# Antibody loop variants at the strand and helix surface of Actinodefensin-associated protein B

A surface that mixes aliphatic side chains with polar and charged groups poses a problem of balance: a binder must cover the nonpolar parts closely without stripping water from polar groups it cannot satisfy. The site considered here, on Actinodefensin-associated protein B from Actinomycetes, spreads such a mixture across strands, loops and helices. The binder is an antibody Fv. All structures and outcomes below are computational predictions, and none is an experimental measurement.

Target sequence, possibly a single domain of the protein: MSTVKLAPQVTLTRLTYGGAVLMNGVNLAIAECDEAQTVAIDELLAGGVLEGQLAQVLIAAGWVVMSDAG

Starting Fv: VH: EVQLVQSGAEVKKPGASVKVSCKASGYTFILAAVHWVRQAPGQGLEWIGGIMPLRGITKYRQKFQGRVTMTADTSTSTVYMELSSLRSEDTAVYYCARVMFSKIPPNTSITLDVWGQGTLVTVSS VL: DVQVTQSPSSLSASVGDRVTITCRSSQSLLDLLGTNHLSWYLHKPGKAPQLLIYEASSRASGVPDRFSGSGSGTDFTLTISSLQPEDFATYYCMQSFSPSLTFGQGTKVEIK

Here is the predicted structure of the unmutated complex.
């Protein structure tokens, strides 16, 4: 059984005007998320299943990782 | 308009340190990494390192590890690069450059889309 | 560290010529999403470097159509389809696949 969490080197920072930023502390990459994407990411991290392409992109790009149920 | 404005030229003696500033404007400072790149006379571009201002996280090229320190001051939207134990081969023009913003999806590669004007650092006896 | 090597180191060409510069990486720069982490920069004496091409083939804003990038994986090419007098400069590729960024050694293009 797998859950999804931020990759160990990644942080999510909420913006005061809405939206968020994903940051990779190893390669210093930054990805800006709009409000809808931020809600979807929050739901994924809270144990929900992201629909469609966003979850696939986040995993493939290394922003989030699948983990065994711990 | 996005701009990076660097401090002026410096002349230093061997063994000294230099601290170059890079003031950002026209974008949200804490959300983009800033990298430093130099060019010595007759040489190509050489990456020194980068800093992520939001978290203060740095990454340095191995050759500079131990001699370079990068810091960010969010109150002035300014990044600093300090290089110590200067030698004549450190004579170069030093540039700061911003990482281009990206949105999900697609994922982005790191590219340097806005550059400062450069700061000449001369190390001579 | 990922290394990138440019070829040639320098060249001379006439206005109107097609110019090709290559960049070869020591390992693949292609990620799992199909993005190549390679960019091209132009550097003229006394000026800051300027981004020309990102993600191997995407032209940066304001860059003339005569500049194009191609290639994938380990082999990449910058092409200037019709060289202009203002194109004399040194050109650099840069890999950003690894956390330590690396520039090629540069290709000096001289107008003859």
């Amino acid at each position: 059984m797998s859950t999804v969490k931020l990759a160990p080197q990644v942080t999510l920072t909420r913006l005061t005007y809405g939206g968020a930023v994903l940051m990779n502390g190893v390669n210093l990459a930054i990805a800006e998320c709009d409000e809808a994407q931020t809600v979807a990411i929050d739901e994924l991290l809270a144990g929900g299943v992201l629909e469609g392409q966003l979850a696939q992109v986040l995993i493939a790009a290394g922003w989030v990782v699948m983990s065994d149920a711990g | 308009e996005v701009q990076l404005v660097q401090s002026g030229a410096e002349v230093k003696k061997p063994g000294a340190s230099v601290k170059v500033s890079c003031k950002a404007s026209g974008y949200t400072f804490i959300l983009a990494a800033v990298h430093w790149v130099r060019q010595a006379p007759g040489q190509g571009l050489e990456w020194i390192g980068g800093i992520m201002p939001l978290r203060g996280i740095t990454k340095y090229r191995q050759k500079f590890q131990g001699r370079v320190t990068m810091t960010a001051d969010t109150s002035t939207s300014t990044v600093y690069m300090e290089l110590s134990s200067l030698r004549s081969e450190d004579t170069a023009v030093y540039y700061c450059a911003r990482v281009m913003f990206s949105k999900i999806p697609p994922n982005t590669s790191i590219t340097l889309d806005v550059w400062g004007q450069g700061t000449l650092v001369t190390v001579s006896s | 560290d990922v290394q990138v090597t440019q070829s040639p180191s320098s060249l001379s060409a006439s206005v109107g010529d097609r110019v090709t510069i290559t960049c070869r990486s020591s390992q693949s720069l292609l990620d799992l999403l199909g993005t190549n982490h390679l960019s091209w920069y132009l550097h003229k004496p006394g000026k800051a470097p300027q981004l020309l091409i990102y993600e191997a083939s995407s032209r940066a804003s304001g860059v003339p159509d005569r500049f194009s990038g191609s290639g994938s994986g380990t082999d990449f090419t910058l092409t200037i389809s019709s060289l202009q007098p203002e194109d004399f400069a040194t050109y650099y590729c840069m890999q950003s696949f690894s956390p330590s960024l690396t520039f090629g050694q540069g290709t000096k293009v001289e107008i003859k």

The prefixes H: and L: mark the binder's heavy and light chains, and unprefixed residues belong to the target. Numbering is sequential along each chain. Each candidate is made from, and compared with, the reference, meaning the best design so far. The first reference is the starting Fv, which cannot be placed on the target reliably.

## CDR-H3 and CDR-H2

For candidate 1, carrying S to V at position H:102, the predicted association with the target is on par with the reference. The valine, in CDR-H3, only grazes E32, which suggests that its added nonpolar surface finds little to cover. The mutation is not kept.

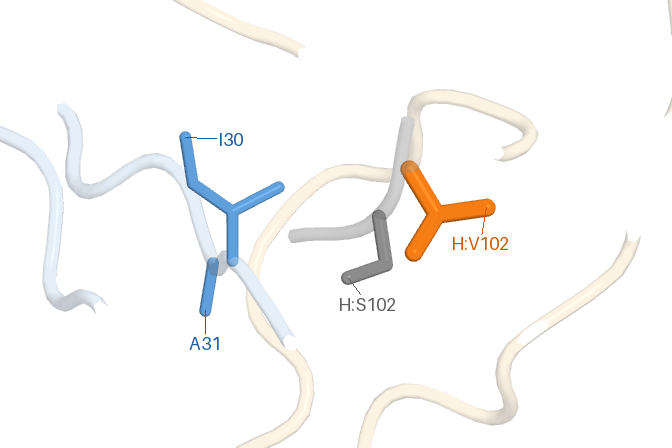
S to V at position H:102 near I30 and A31, with the old side chain gray, the new one orange and target residues blue. The close-ups each come from a single predicted structure, whose polar contacts are dashed; only those that persist from model to model count as bonds in the text.

Candidate 2, with G to M at position H:50 and R to I at position H:55, shows poorer predicted binding. Both mutations make CDR-H2 more hydrophobic, but neither design has a dependable pose, so contacts cannot explain the loss. Both are dropped.

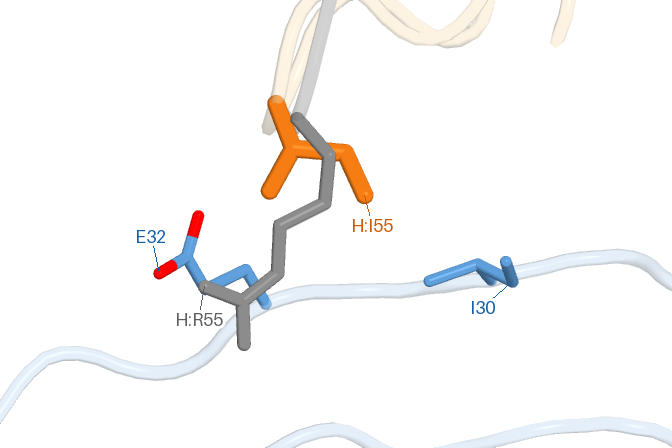
R to I at position H:55 near I30 and E32, with the old binder superposed on the new pose.

Candidate 3 carries I to R at position H:104 and is computed to match the reference in binding the target. A flexible cation replaces a branched hydrocarbon in CDR-H3, and the placement of the Fv remains uncertain. The starting design stays the reference.

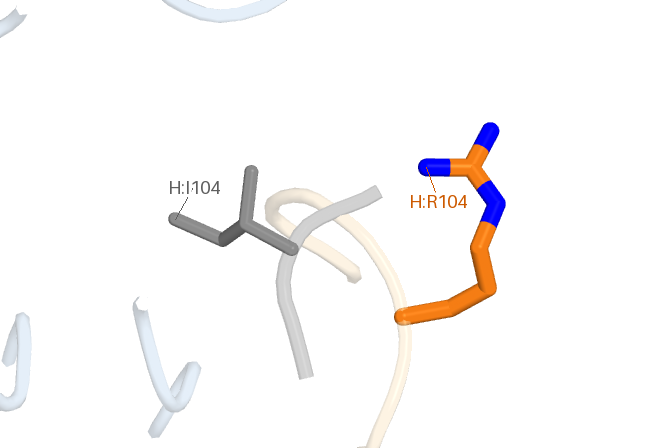
I to R at position H:104, with the old binder superposed on the new pose and no target residue near enough to draw.

In candidate 4, M to I at position H:52 leaves the Fv a far stronger predicted binder. The complex now has a defined pose, in which this CDR-H2 isoleucine rests against the strand residues M23, L28 and I30. Isoleucine is branched near the backbone and less flexible than methionine, so it plausibly offers this hydrophobic patch a better-fitting shape at a lower cost in lost motion. This candidate becomes the reference.

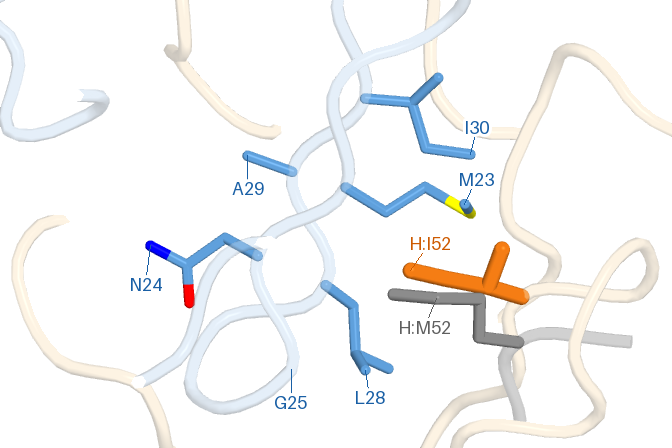
M to I at position H:52, with M23, L28, I30 and their neighbours.

## Heavy-chain loops along the target strands

For candidate 5, carrying I to L at position H:30 and P to A at position H:105, the modelled association is disfavored relative to the reference. In CDR-H1, H:I30 brushes L15 and I30, whereas leucine makes no lasting contact. In CDR-H3, alanine keeps the proline's faint contact with V57 but not that with Q37. New packing of H:L31 on V21 and H:I104 on C33 apparently fails to compensate. The two effects cannot be separated, and neither mutation is kept.

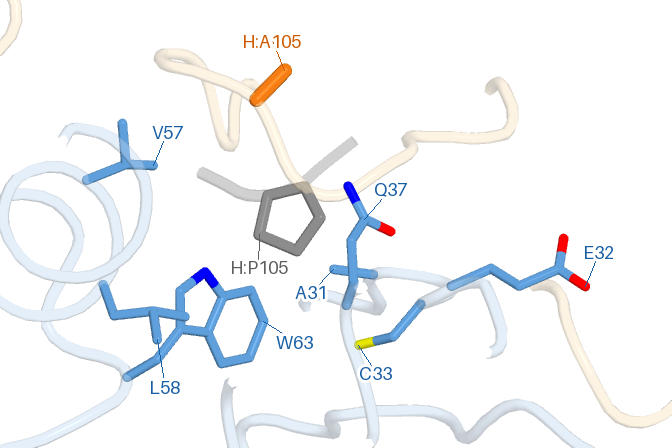
P to A at position H:105, with C33, Q37, V57 and W63 among the surrounding residues.

Candidate 6, the variant with S to F at position H:102, shows poorer computed binding. Serine lightly touches I30 and E32, and the much larger phenylalanine only skims A31 and E32. The ring seems to add bulk without finding a pocket, and serine stays.

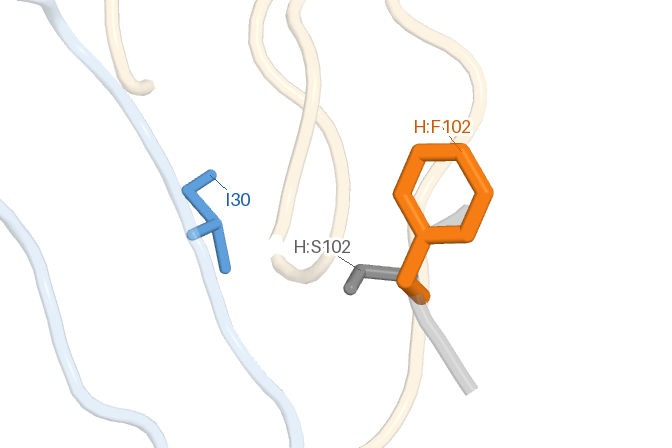
S to F at position H:102 beside I30.

Candidate 7, carrying R to T at position H:55, is predicted to underperform the reference. Arginine hydrogen-bonds to T13 and lies against M23, while threonine retains only the M23 contact. The shorter side chain probably cannot reach both, and it is not adopted.

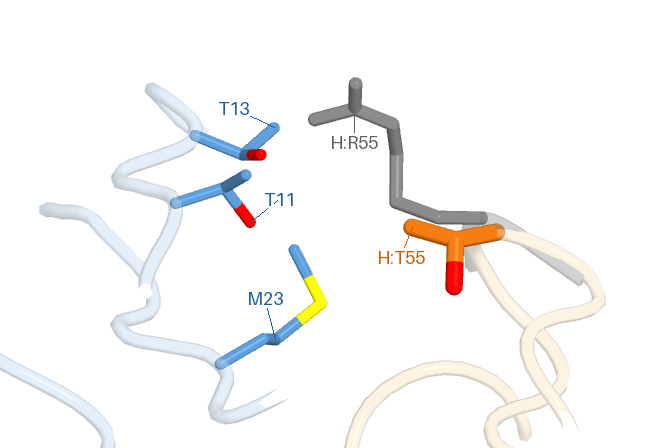
R to T at position H:55, with T11, T13 and M23.

With I to M at position H:52 and I to T at position H:57, the modelled grip of candidate 8 is far looser than before. In the reference, H:I52 covers M23, L28 and I30, and H:I57 meets G25. The variant has no reliable pose. This agrees with the preference for isoleucine in candidate 4, although the polar threonine may also contribute. Both isoleucines are retained.

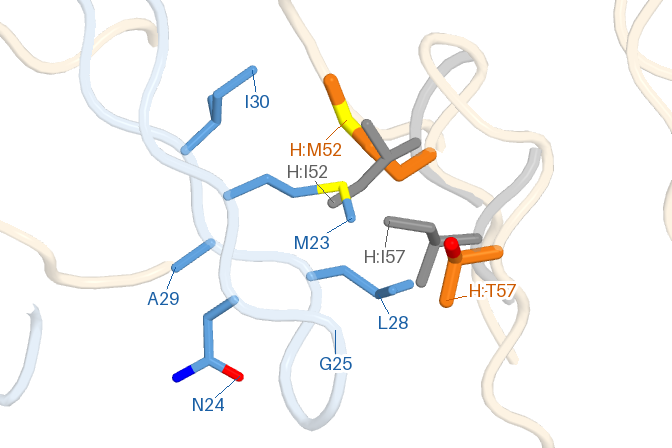
I to M at position H:52 and I to T at position H:57, near M23, G25, L28 and I30.

In candidate 9, A to I at position H:33 leaves a far weaker predicted binder. This CDR-H1 alanine just reaches L28 and I30, and with isoleucine the pose becomes uncertain. H:I52 already contacts both target residues, so there may be no room for another bulky group, however suitable its chemistry. Alanine stays.

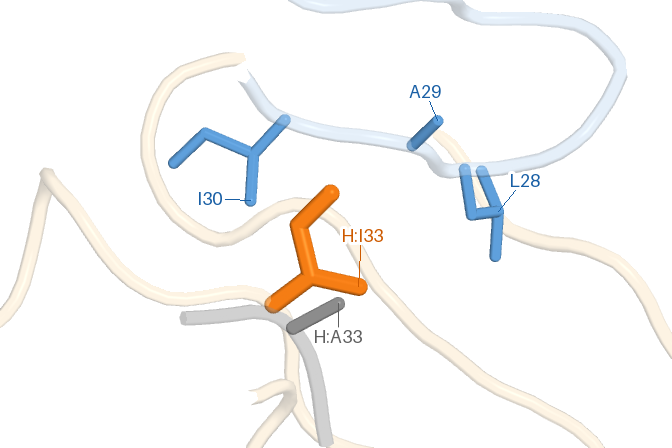
A to I at position H:33, with L28, A29 and I30.

For candidate 10, carrying R to K at position H:55 and F to K at position H:101, the predicted association is favored over the reference. H:K55 packs against T13 and M23 without arginine's hydrogen bond. In CDR-H3, H:F101 has no consistent target partner, whereas H:K101 forms a salt bridge with E32. Elsewhere, H:L31 gains packing on L15 and H:P105 on V57. The charge pair is a plausible source of the gain, but this comparison does not isolate it. Both lysines pass into the new reference.

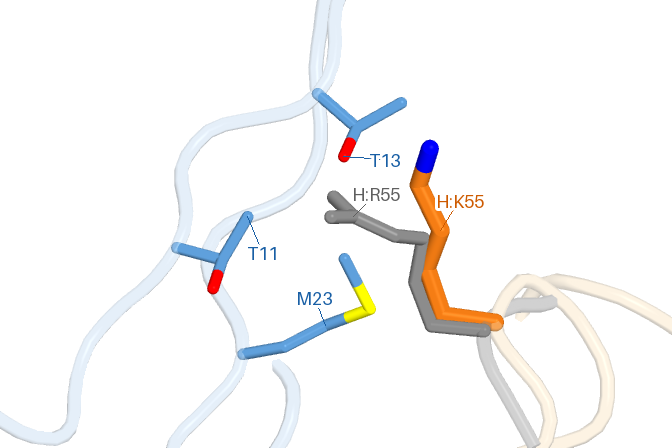
R to K at position H:55, with T11, T13 and M23.

## CDR-H3 and the surrounding loops

Candidate 11, with K to R at position H:55 and N to G at position H:107, shows essentially unchanged predicted binding. Arginine keeps the contact with M23 but not T13, and H:L31 leaves L15. H:N107 lies against the helix residue A61, while glycine merely brushes W63. These lost contacts appear dispensable, unless the mutations offset each other. The reference is unchanged.

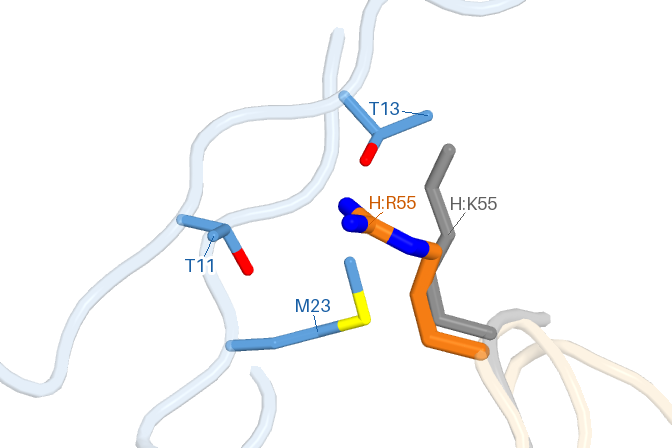
K to R at position H:55, with T11, T13 and M23.

Candidate 12 carries S to M at position H:102 and I to Y at position H:110, and is expected to bind less well than the reference. Tyrosine preserves isoleucine's contact with A29 and adds packing and a hydrogen bond to N27. However, the reference has a main-chain hydrogen bond between H:S102 and E32, and methionine holds no stable contact there. A larger side chain may shift the loop backbone, consistent with candidate 6, although tyrosine could carry its own cost. Neither is kept.

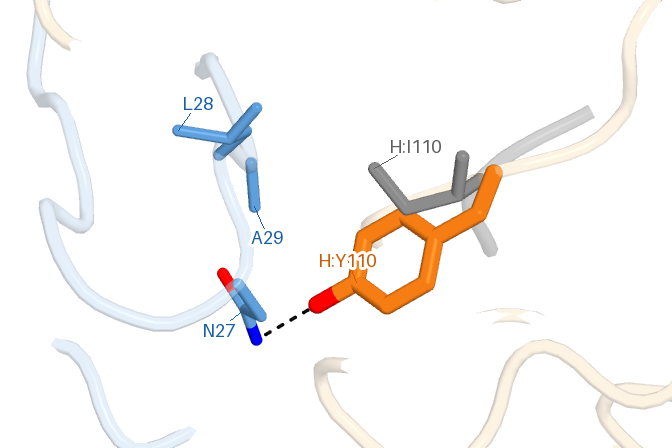
I to Y at position H:110, with N27, L28 and A29.

With K to F at position H:103 and L to F at position L:33, the computed grip of candidate 13 is looser than before. In CDR-L1, phenylalanine meets the same helical residues as leucine: V57, A60 and A61. H:F103 presses against E32, which lysine only grazes, and H:I104 gains a main-chain hydrogen bond to E32. Replacing a cation with a nonpolar ring beside a carboxylate may be costly, but the contacts do not identify the cause. Both mutations are discarded.

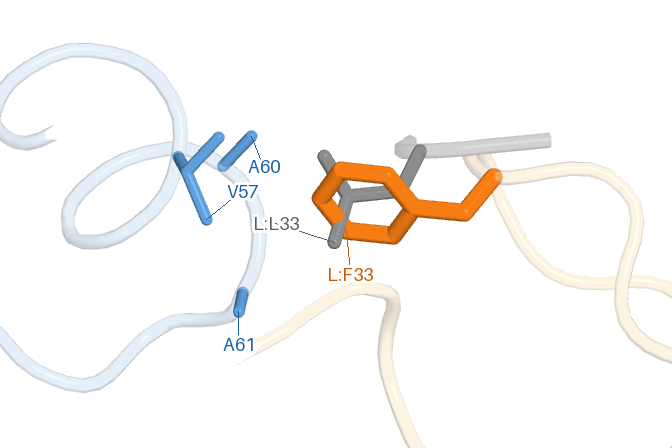
L to F at position L:33, with V57, A60 and A61.

In candidate 14, L to W at position H:31 and H to I at position H:35 leave a far weaker predicted binder. H:L31 contacts L15 and E32, whereas tryptophan lies across T13, L15 and V21. Either residue at H:35 only just reaches L28. H:K101 gains packing on E32 and H:I104 a main-chain hydrogen bond to it, while L:P99 loses N27. These exchanges do not explain so large a loss, which might instead reflect disturbed support for the loops within the Fv. Neither CDR-H1 mutation is retained.

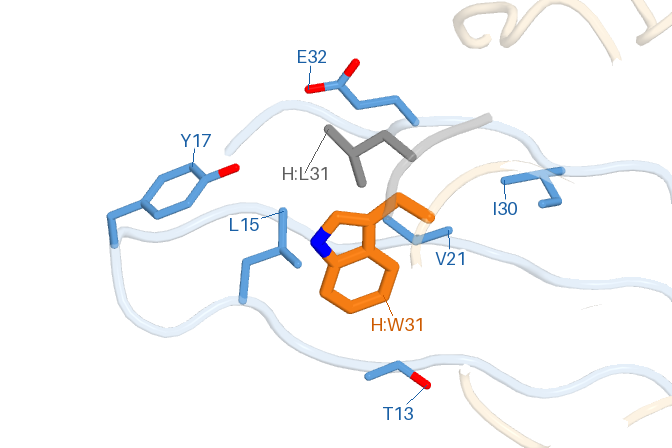
L to W at position H:31, with T13, L15, Y17, V21, I30 and E32.

For candidate 15, carrying only K to R at position H:55, the modelled association is on par with the reference. Arginine again contacts M23 without T13, and H:L31 shifts from L15 to V21. Because the two long cations appear interchangeable here, the gain in candidate 10 most likely comes from H:K101. Lysine remains at H:55.

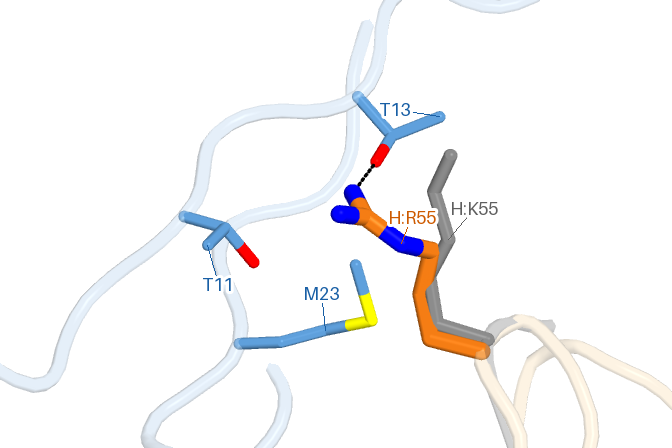
K to R at position H:55 beside T11, T13 and M23.

Candidate 16, the variant with P to F at position H:106, shows better predicted binding. Proline makes no persistent contact, whereas phenylalanine settles among L22, C33, Q37, I41, L54, V57, L58 and W63, with a backbone hydrogen bond to W63. The ring appears to fill a largely hydrophobic pocket between strands and helices, and removing proline may also let CDR-H3 adjust. H:L54 gains V21, H:I57 gains M23 and H:T108 gains A29. Meanwhile H:L31 loses L15, and H:I104 loses its A31 contact and its backbone hydrogen bond to Q37. This candidate becomes the reference.

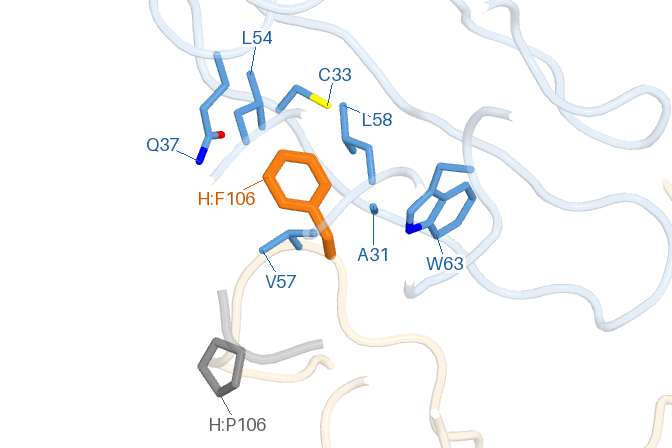
P to F at position H:106 near C33, Q37, L54, V57, L58 and W63, with the old binder superposed on the new pose.

## The assembled interface

Candidate 16 ranks highest in the series, with a confidently modelled interface and far better predicted binding than the starting Fv. It differs from the start by H:I52, H:K55, H:K101 and H:F106.

Final Fv: VH: EVQLVQSGAEVKKPGASVKVSCKASGYTFILAAVHWVRQAPGQGLEWIGGIIPLKGITKYRQKFQGRVTMTADTSTSTVYMELSSLRSEDTAVYYCARVMKSKIPFNTSITLDVWGQGTLVTVSS VL: DVQVTQSPSSLSASVGDRVTITCRSSQSLLDLLGTNHLSWYLHKPGKAPQLLIYEASSRASGVPDRFSGSGSGTDFTLTISSLQPEDFATYYCMQSFSPSLTFGQGTKVEIK

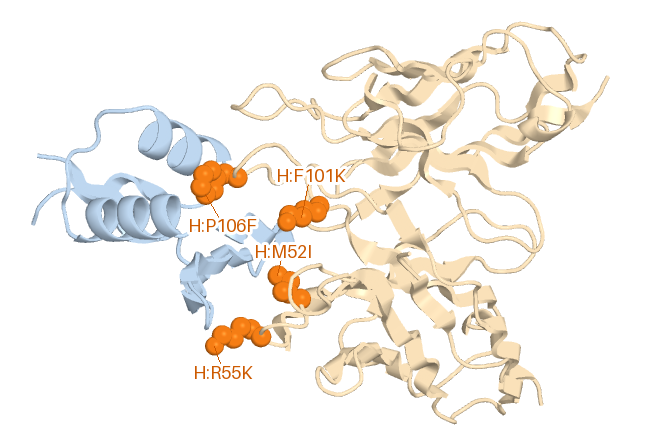
The whole final complex, with the target pale blue, the binder pale orange and side chains that differ from the start as orange spheres.

The predictions favor a binder that engages two hydrophobic regions and one charge. On the strands, they favor isoleucine at H:52 against M23, L28 and I30, with a long side chain, lysine or arginine, at H:55. Between strands and helices, they favor phenylalanine at H:106, and opposite E32 they point to lysine at H:101. H:L54 and H:I57 extend the strand contact, H:T108 and H:I110 cover A29, and L:L32 and L:L33 rest on the helix around A60, although no candidate isolates their contributions.

The predictions disfavor methionine at H:52, a short threonine at H:55, and bulky replacements for the small residues at H:33 and H:102. The paired mutations that place aromatic rings at H:31, H:103, H:110 or L:33 also rank lower, with the blame unresolved. Added hydrophobic bulk thus appears useful only where the target has a space to receive it.